# Nanobody design against PqqD

The target is the pyrroloquinoline quinone biosynthesis peptide chaperone PqqD.

Target sequence: MHAPRVRTVITPESRPRLGAHVRLQYDDLRGRWAVLAPEKVLWPDDISTDILKRCDGTASLYEIIAALIRDYNAPEDEIGPDVMAFLQQWSDQLLVRCEVEA

Starting nanobody (VHH), numbered sequentially along the chain: QVQLVESGGGLVQAGGSLRLSCAASRRTSSIKVMAWFRQAPGKEREFVAKIKLDDGSTTYGDSVKGRFTISRDKGKNTVYLQMDSLKPEDTAVYYCAASKFGGRDFESSVGAYWGQGTQVTVSS

Here is the predicted structure of the unmutated complex.
Amino acid sequence: MHAPRVRTVITPESRPRLGAHVRLQYDDLRGRWAVLAPEKVLWPDDISTDILKRCDGTASLYEIIAALIRDYNAPEDEIGPDVMAFLQQWSDQLLVRCEVEA
Amino acid sequence: QVQLVESGGGLVQAGGSLRLSCAASRRTSSIKVMAWFRQAPGKEREFVAKIKLDDGSTTYGDSVKGRFTISRDKGKNTVYLQMDSLKPEDTAVYYCAASKFGGRDFESSVGAYWGQGTQVTVSS
């Protein structure tokens, strides 16, 4: 038996960044942004790509969500939880990471 | 968030028909696209059909075009998949999906939500 690892919980104060071996790269052949990870390639849509571009380790979820509300005219009370769920799922897959708060 | 509940799956003979339903939770009216996917054992999830809830426009996967029809209950967050001329190859778990922001890549898109799936088995 082995102990389960401790999961990183995404919060509004989190400052996410792409995982160590994860790259966001424009695929010229397909005309789309791709996420390159060790075991797979993902093809995020435009808004999801925008979120991932903002995951630079310096922007908080508060800031990312505020930008999306402005850019996509999305309902504030829905887009916040949607972004948090998205980044939590990606963090669980080790595609996104966050610094631990001191 | 959005909860999706599929129903209507079951066992049917080849050449037969089934109608799947998917109801989205009433807590949001901002869903823009609803879709069906399916996954057969040992295969990757396959796109089946989608419908844009604003204008009713539809798109189908090549393997089901002409046999399946996606439709919606206007004014509600409910979609249907009418499956006609069913083949054993259509045997799969069928998943309902919803997108709040209109993204097309439900597997890697923010605001995408999935149901638990309903089994469809087509016997020869």

Each effect described here rests on how a structure predictor rates the interface, so structures and outcomes alike are computed, not measured.

## CDR3 and the target surface around W43

The first step, R104D in the binder's CDR3, is computed to be strongly favorable. The original arginine only grazes target D45, whereas the aspartate forms a salt bridge with target R32. Nearby, binder D105 gains a hydrogen bond to the backbone of target W43, and binder S108 settles against target P44. Reversing the charge probably gives the loop an anchor on R32 that helps seat its neighbors. This variant becomes the baseline.

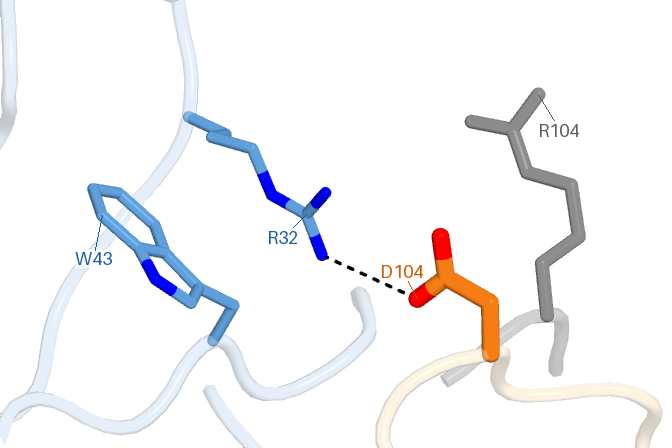
R104D near target R32 and W43, with the old side chain in gray, the new one in orange and target residues in blue. Dashes in these pictures mark polar contacts in a single prediction; only those that persist from model to model count as bonds in the text.

G103R/S108E/S109R is expected to hurt badly. In the baseline, binder S108 lies against target L42 and P44 and hydrogen-bonds to the W43 backbone, while binder G103 and S109 make only glancing contact. The variant cannot be placed on the target with confidence. Three long, charged side chains may overfill this stretch, though no single one can be blamed. The baseline stays.

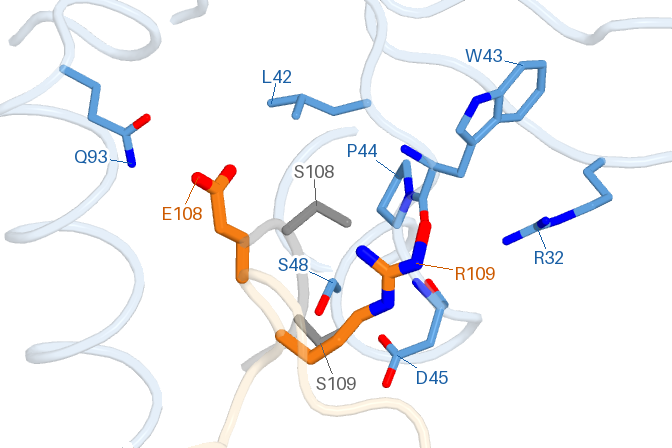
S108E and S109R with target R32, L42, W43, P44, D45, S48 and Q93.

D105F is predicted to be harmful. The binder's aspartate both rests on target W43 and hydrogen-bonds to its backbone. Phenylalanine has no side-chain group to accept that bond and finds no lasting partner here. Binder S108 also loses contact with target P44, and a new hydrogen bond from binder S109 to target D45 apparently does not compensate. D105 is kept.

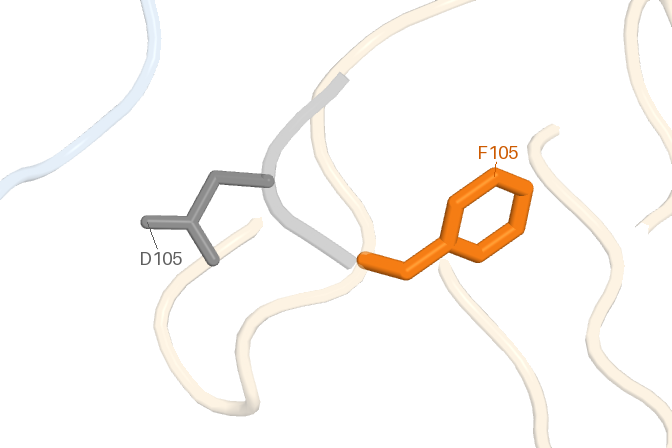
D105F, with the old binder superimposed on the new pose.

The K52I/G103P/E107T variant is expected to be a weaker binder than the baseline. Binder E107 forms a salt bridge with target K40, leans on L42 and hydrogen-bonds through its backbone to W90; threonine keeps none of these. The binder's D105 loses its bond to target W43, and its S108 comes away from target L42. Binder P103 and S109 gain contacts with target D45, while position 52 in CDR2 has no stable contact either way. The losses around position 107 are a plausible cause, and all three replacements are dropped.

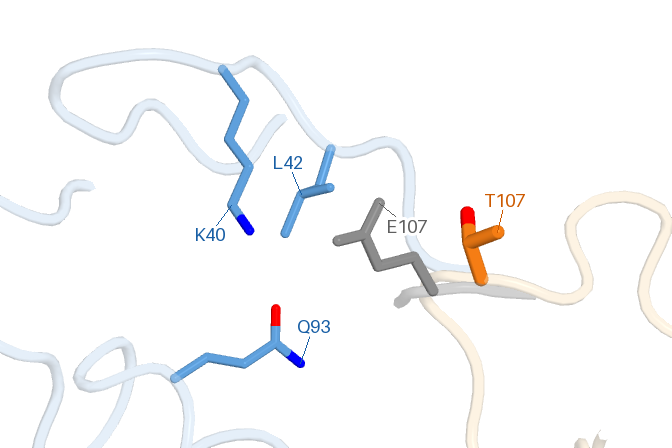
E107T with target K40, L42 and Q93.

G102T/G103T/S108A is expected to help. Binder A108 keeps the contact with target P44, gives up the serine's contacts with L42 and W43, and makes a backbone hydrogen bond to target S48. Binder S109 gains a hydrogen bond to target D45, while binder F101 leaves target D82. Of the new threonines, T102 has no consistent contact and T103 only brushes target D45, but replacing two glycines may stiffen the loop. The three replacements enter the baseline together, their separate contributions unknown.

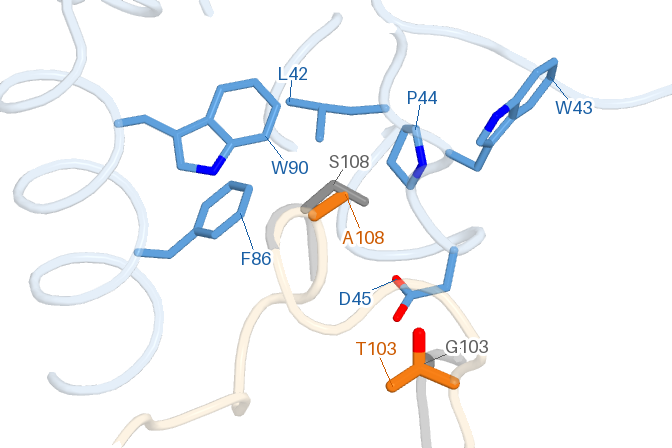
S108A and G103T with target L42, W43, P44, D45, F86 and W90.

The next step, F101V/E107D, is computed to be favorable. Valine sits against target D45, which the phenylalanine by now hardly reaches. Binder D107 keeps the backbone hydrogen bond to target W90 but loses the salt bridge to K40, suggesting that this bridge is dispensable. Binder A108 picks up target L42, and S30 in CDR1 gains a hydrogen bond to target E78. The smaller side chains may let the loop fit more closely. Both are carried forward.

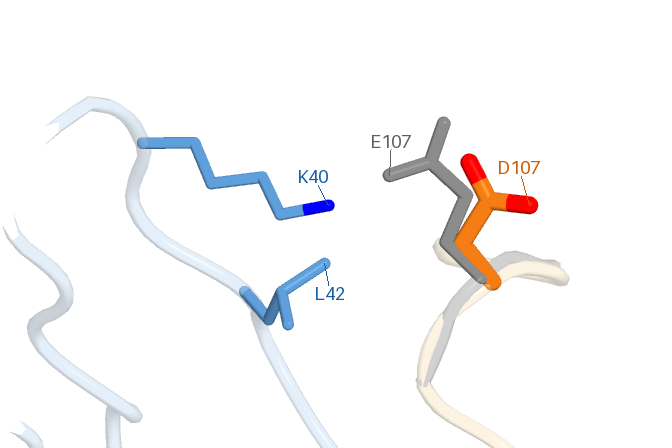
E107D with target K40 and L42.

D105S/D107T is predicted to be very harmful. Serine keeps only a faint contact with target W43, and threonine loses the backbone bond to target W90. Other contacts go too: the salt bridges from binder K100 to target E78 and from binder D104 to target R32, along with the packing of binder A108 against target L42. One or both aspartates may therefore support the shape of the whole loop, and the baseline retains them.

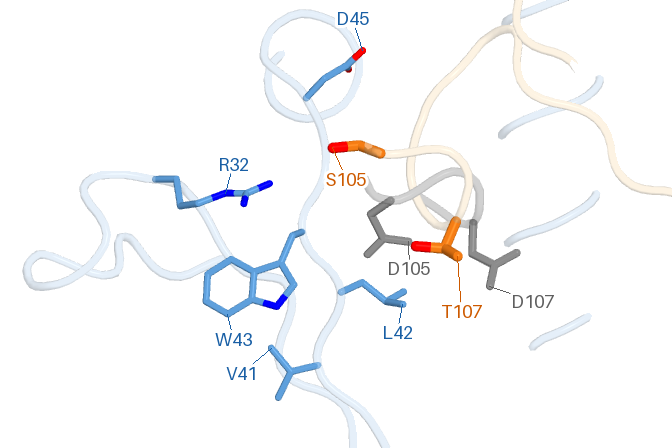
D105S and D107T with target R32, V41, L42, W43 and D45.

## CDR1 and CDR3 along the target's helices and adjoining strands

T28P/A108G/S109T is computed to be strongly unfavorable. Glycine preserves the backbone bond to target S48 but lacks the methyl group, and packing against target L42 and P44 disappears. Binder T109 fails to keep the serine's hydrogen bond to target D45, and P28 in CDR1 loses a marginal contact with target E78. The links from binder S30 to target E78 and from binder D104 to target R32 also break. Lost packing and a looser loop may both contribute. The variant is set aside.

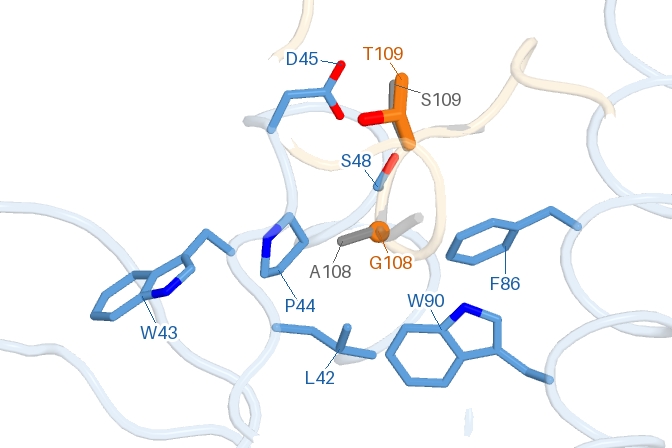
A108G and S109T with target L42, W43, P44, D45, S48, F86 and W90.

With S30Q/V110S, the design is expected to be a much weaker binder. In the baseline, binder V110 nestles among target I47, S48, I51, D82, V83 and F86, a largely hydrophobic pocket between helices, and binder S30 hydrogen-bonds to target E78. The variant yields no reliable complex. A small polar serine is probably a poor filling for that pocket, although the glutamine may share the blame. Neither replacement is kept.

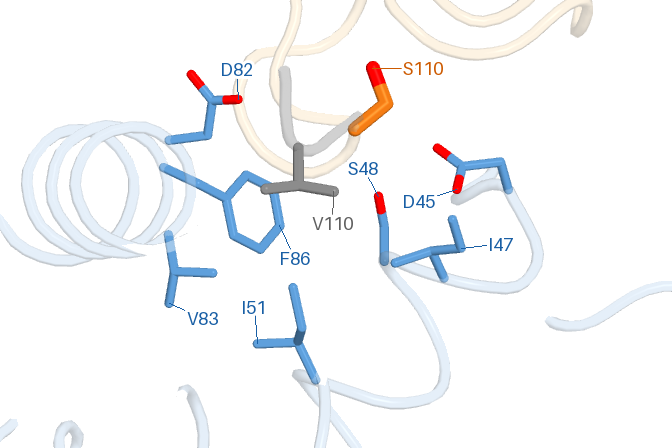
V110S, overlaid on the earlier design's pose, with target D45, I47, S48, I51, D82, V83 and F86.

D105F/D107E is expected to hurt. Glutamate restores the salt bridge to target K40 and the contact with L42, and this time phenylalanine lies against target R32 and W43. However, the hydrogen bond to the W43 backbone is gone, and binder D104, A108 and S30 lose their respective links to target R32, L42 and E78. As in the earlier D105F step, the aspartate's hydrogen bond seems worth more than an aromatic ring. The baseline is unchanged.

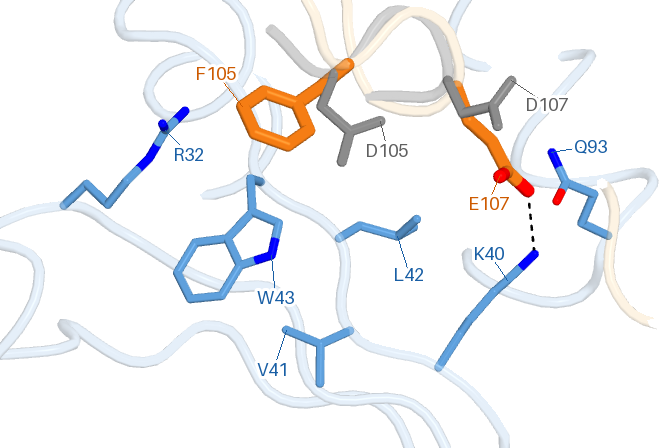
D107E and D105F with target R32, K40, V41, L42, W43 and Q93.

The single replacement A108K is predicted to be severely harmful. Alanine fits against target L42 and P44 with its backbone bonded to S48, whereas the lysine variant has no dependable placement. The site probably lacks room for a long, charged side chain, which would also fit the earlier result for the variant containing S108E. Alanine stays.

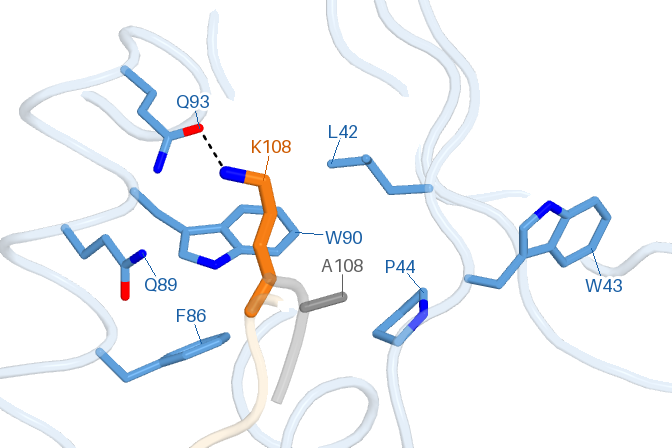
A108K with target L42, W43, P44, F86, Q89, W90 and Q93.

## The target's acidic pair, E78 and D82

L53W/K100Y is expected to give a stronger binder. Binder K100 forms salt bridges with target E78 and D82, and the tyrosine gives these up without making stable contacts of its own. Instead, R27 in CDR1 now bridges both acids and rests against E78, while binder S30 loses its hydrogen bond there. Position 53 in CDR2 has no persistent contact before or after. Removing the lysine may open the acidic patch to the arginine, but an indirect effect of the tryptophan cannot be excluded. Both replacements join the baseline.

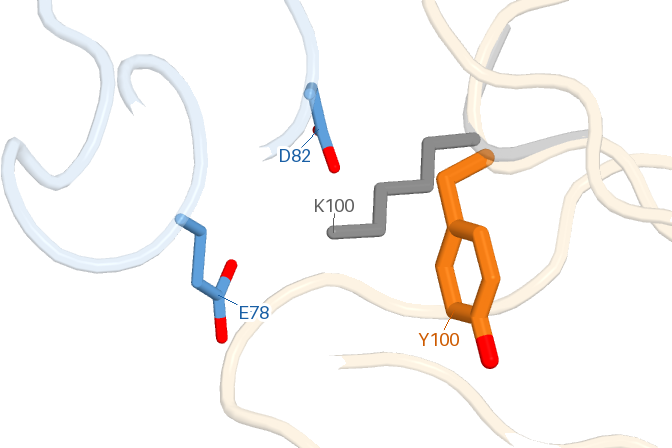
K100Y with target E78 and D82.

Y113S is computed to be highly unfavorable. The binder's tyrosine lies against target D82 and hydrogen-bonds to it, and without it the modelled docking becomes uncertain. Serine also carries a hydroxyl, but it is probably too short to reach D82 and has no ring to pack with. Y113 remains in the baseline.

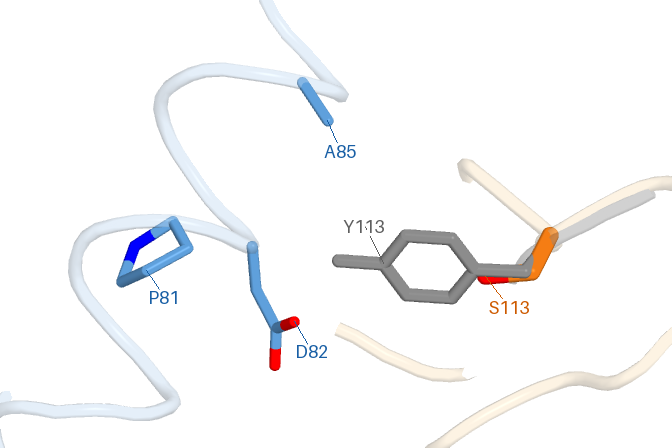
Y113S, overlaid on the earlier design's pose, with target P81, D82 and A85.

## CDR3 near target R32, D45 and I47

V101M/T103Y is expected to hurt greatly. Binder V101 sits against target D45 and I47, while binder T103 only skims D45. No trustworthy complex emerges for the variant, so its contacts cannot explain the result. Both new side chains are larger, and either could crowd the target or reshape CDR3. The pair is discarded.

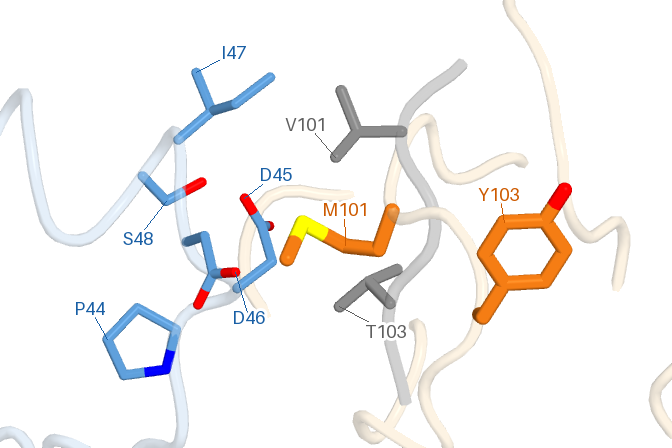
V101M and T103Y, overlaid on the earlier design's pose, with target P44, D45, D46, I47 and S48.

The T102S/D104W/V110Y step is predicted to be very harmful. Binder T102 has little contact to lose, but tryptophan cannot reproduce the salt bridge from binder D104 to target R32, and tyrosine is likely too large for the pocket that holds binder V110. The variant has no convincing position on the target, and the three effects cannot be separated. The baseline stands.

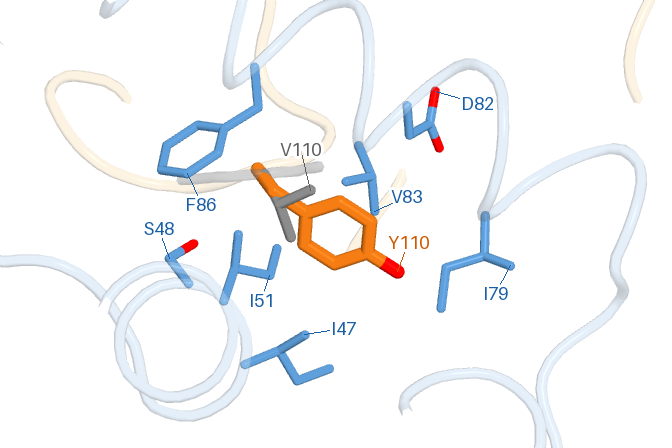
V110Y with target I47, S48, I51, I79, D82, V83 and F86.

T102I/D104S is expected to make a far weaker binder. Isoleucine replaces a threonine that scarcely meets target D45, and serine removes the charge that pairs with target R32. Again the complex cannot be modelled with confidence. Loss of the salt bridge is the likelier cause, given the effect of R104D alone, though this step does not isolate it. Neither replacement is adopted.

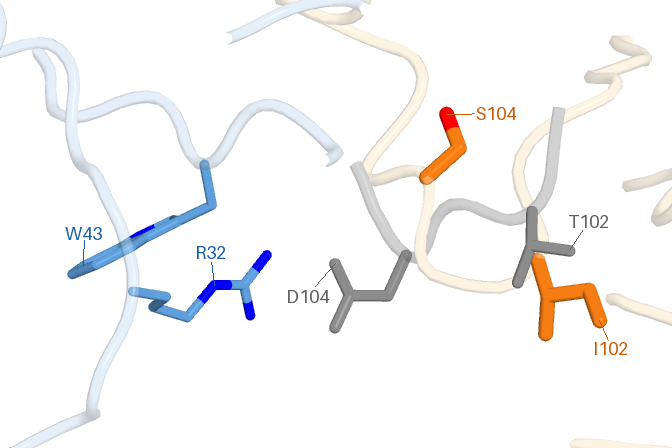
D104S and T102I, overlaid on the earlier design's pose, with target R32 and W43.

## The whole interface

The best design overall is the baseline reached at the L53W/K100Y step. It carries L53W/K100Y/F101V/G102T/G103T/R104D/E107D/S108A, has a confidently modelled interface, and is expected to be a much stronger binder than the starting nanobody.

Final sequence: QVQLVESGGGLVQAGGSLRLSCAASRRTSSIKVMAWFRQAPGKEREFVAKIKWDDGSTTYGDSVKGRFTISRDKGKNTVYLQMDSLKPEDTAVYYCAASYVTTDDFDASVGAYWGQGTQVTVSS

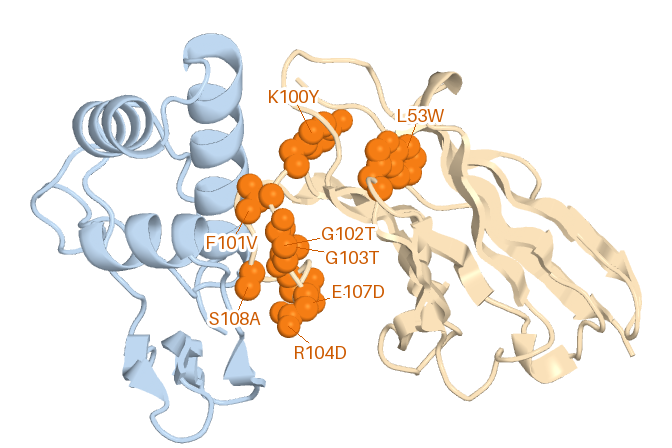
The whole final complex, with the target in pale blue, the binder in pale orange and side chains that differ from the start as orange spheres.

The predictions favor an interface carried mainly by CDR3, with compact side chains at its center. Valine at binder position 110 fills the pocket lined by target I47, I51, V83 and F86, and alanine at 108 fits against target L42 and P44; both bond through their backbones to target S48. Beside them, valine at 101 and serine at 109 engage target D45.

Around this center, the predictions favor well-matched polar groups. Aspartate at binder position 104 pairs with target R32, aspartate at 105 bonds to the backbone of target W43, and tyrosine at 113 reaches target D82. At 107, either acidic residue keeps the backbone bond to target W90. The target's E78 and D82 suit a positive partner, supplied in the final design by binder R27, with neighboring T28 and S29 adding hydrogen bonds to E78.

The clearest things to avoid, each tested alone, are arginine at binder position 104, phenylalanine at 105, lysine at 108 and serine at 113. On the less direct evidence of combined replacements, the predictions also disfavor threonine at 107, glycine or glutamate at 108, serine or tyrosine at 110, and large side chains at 103.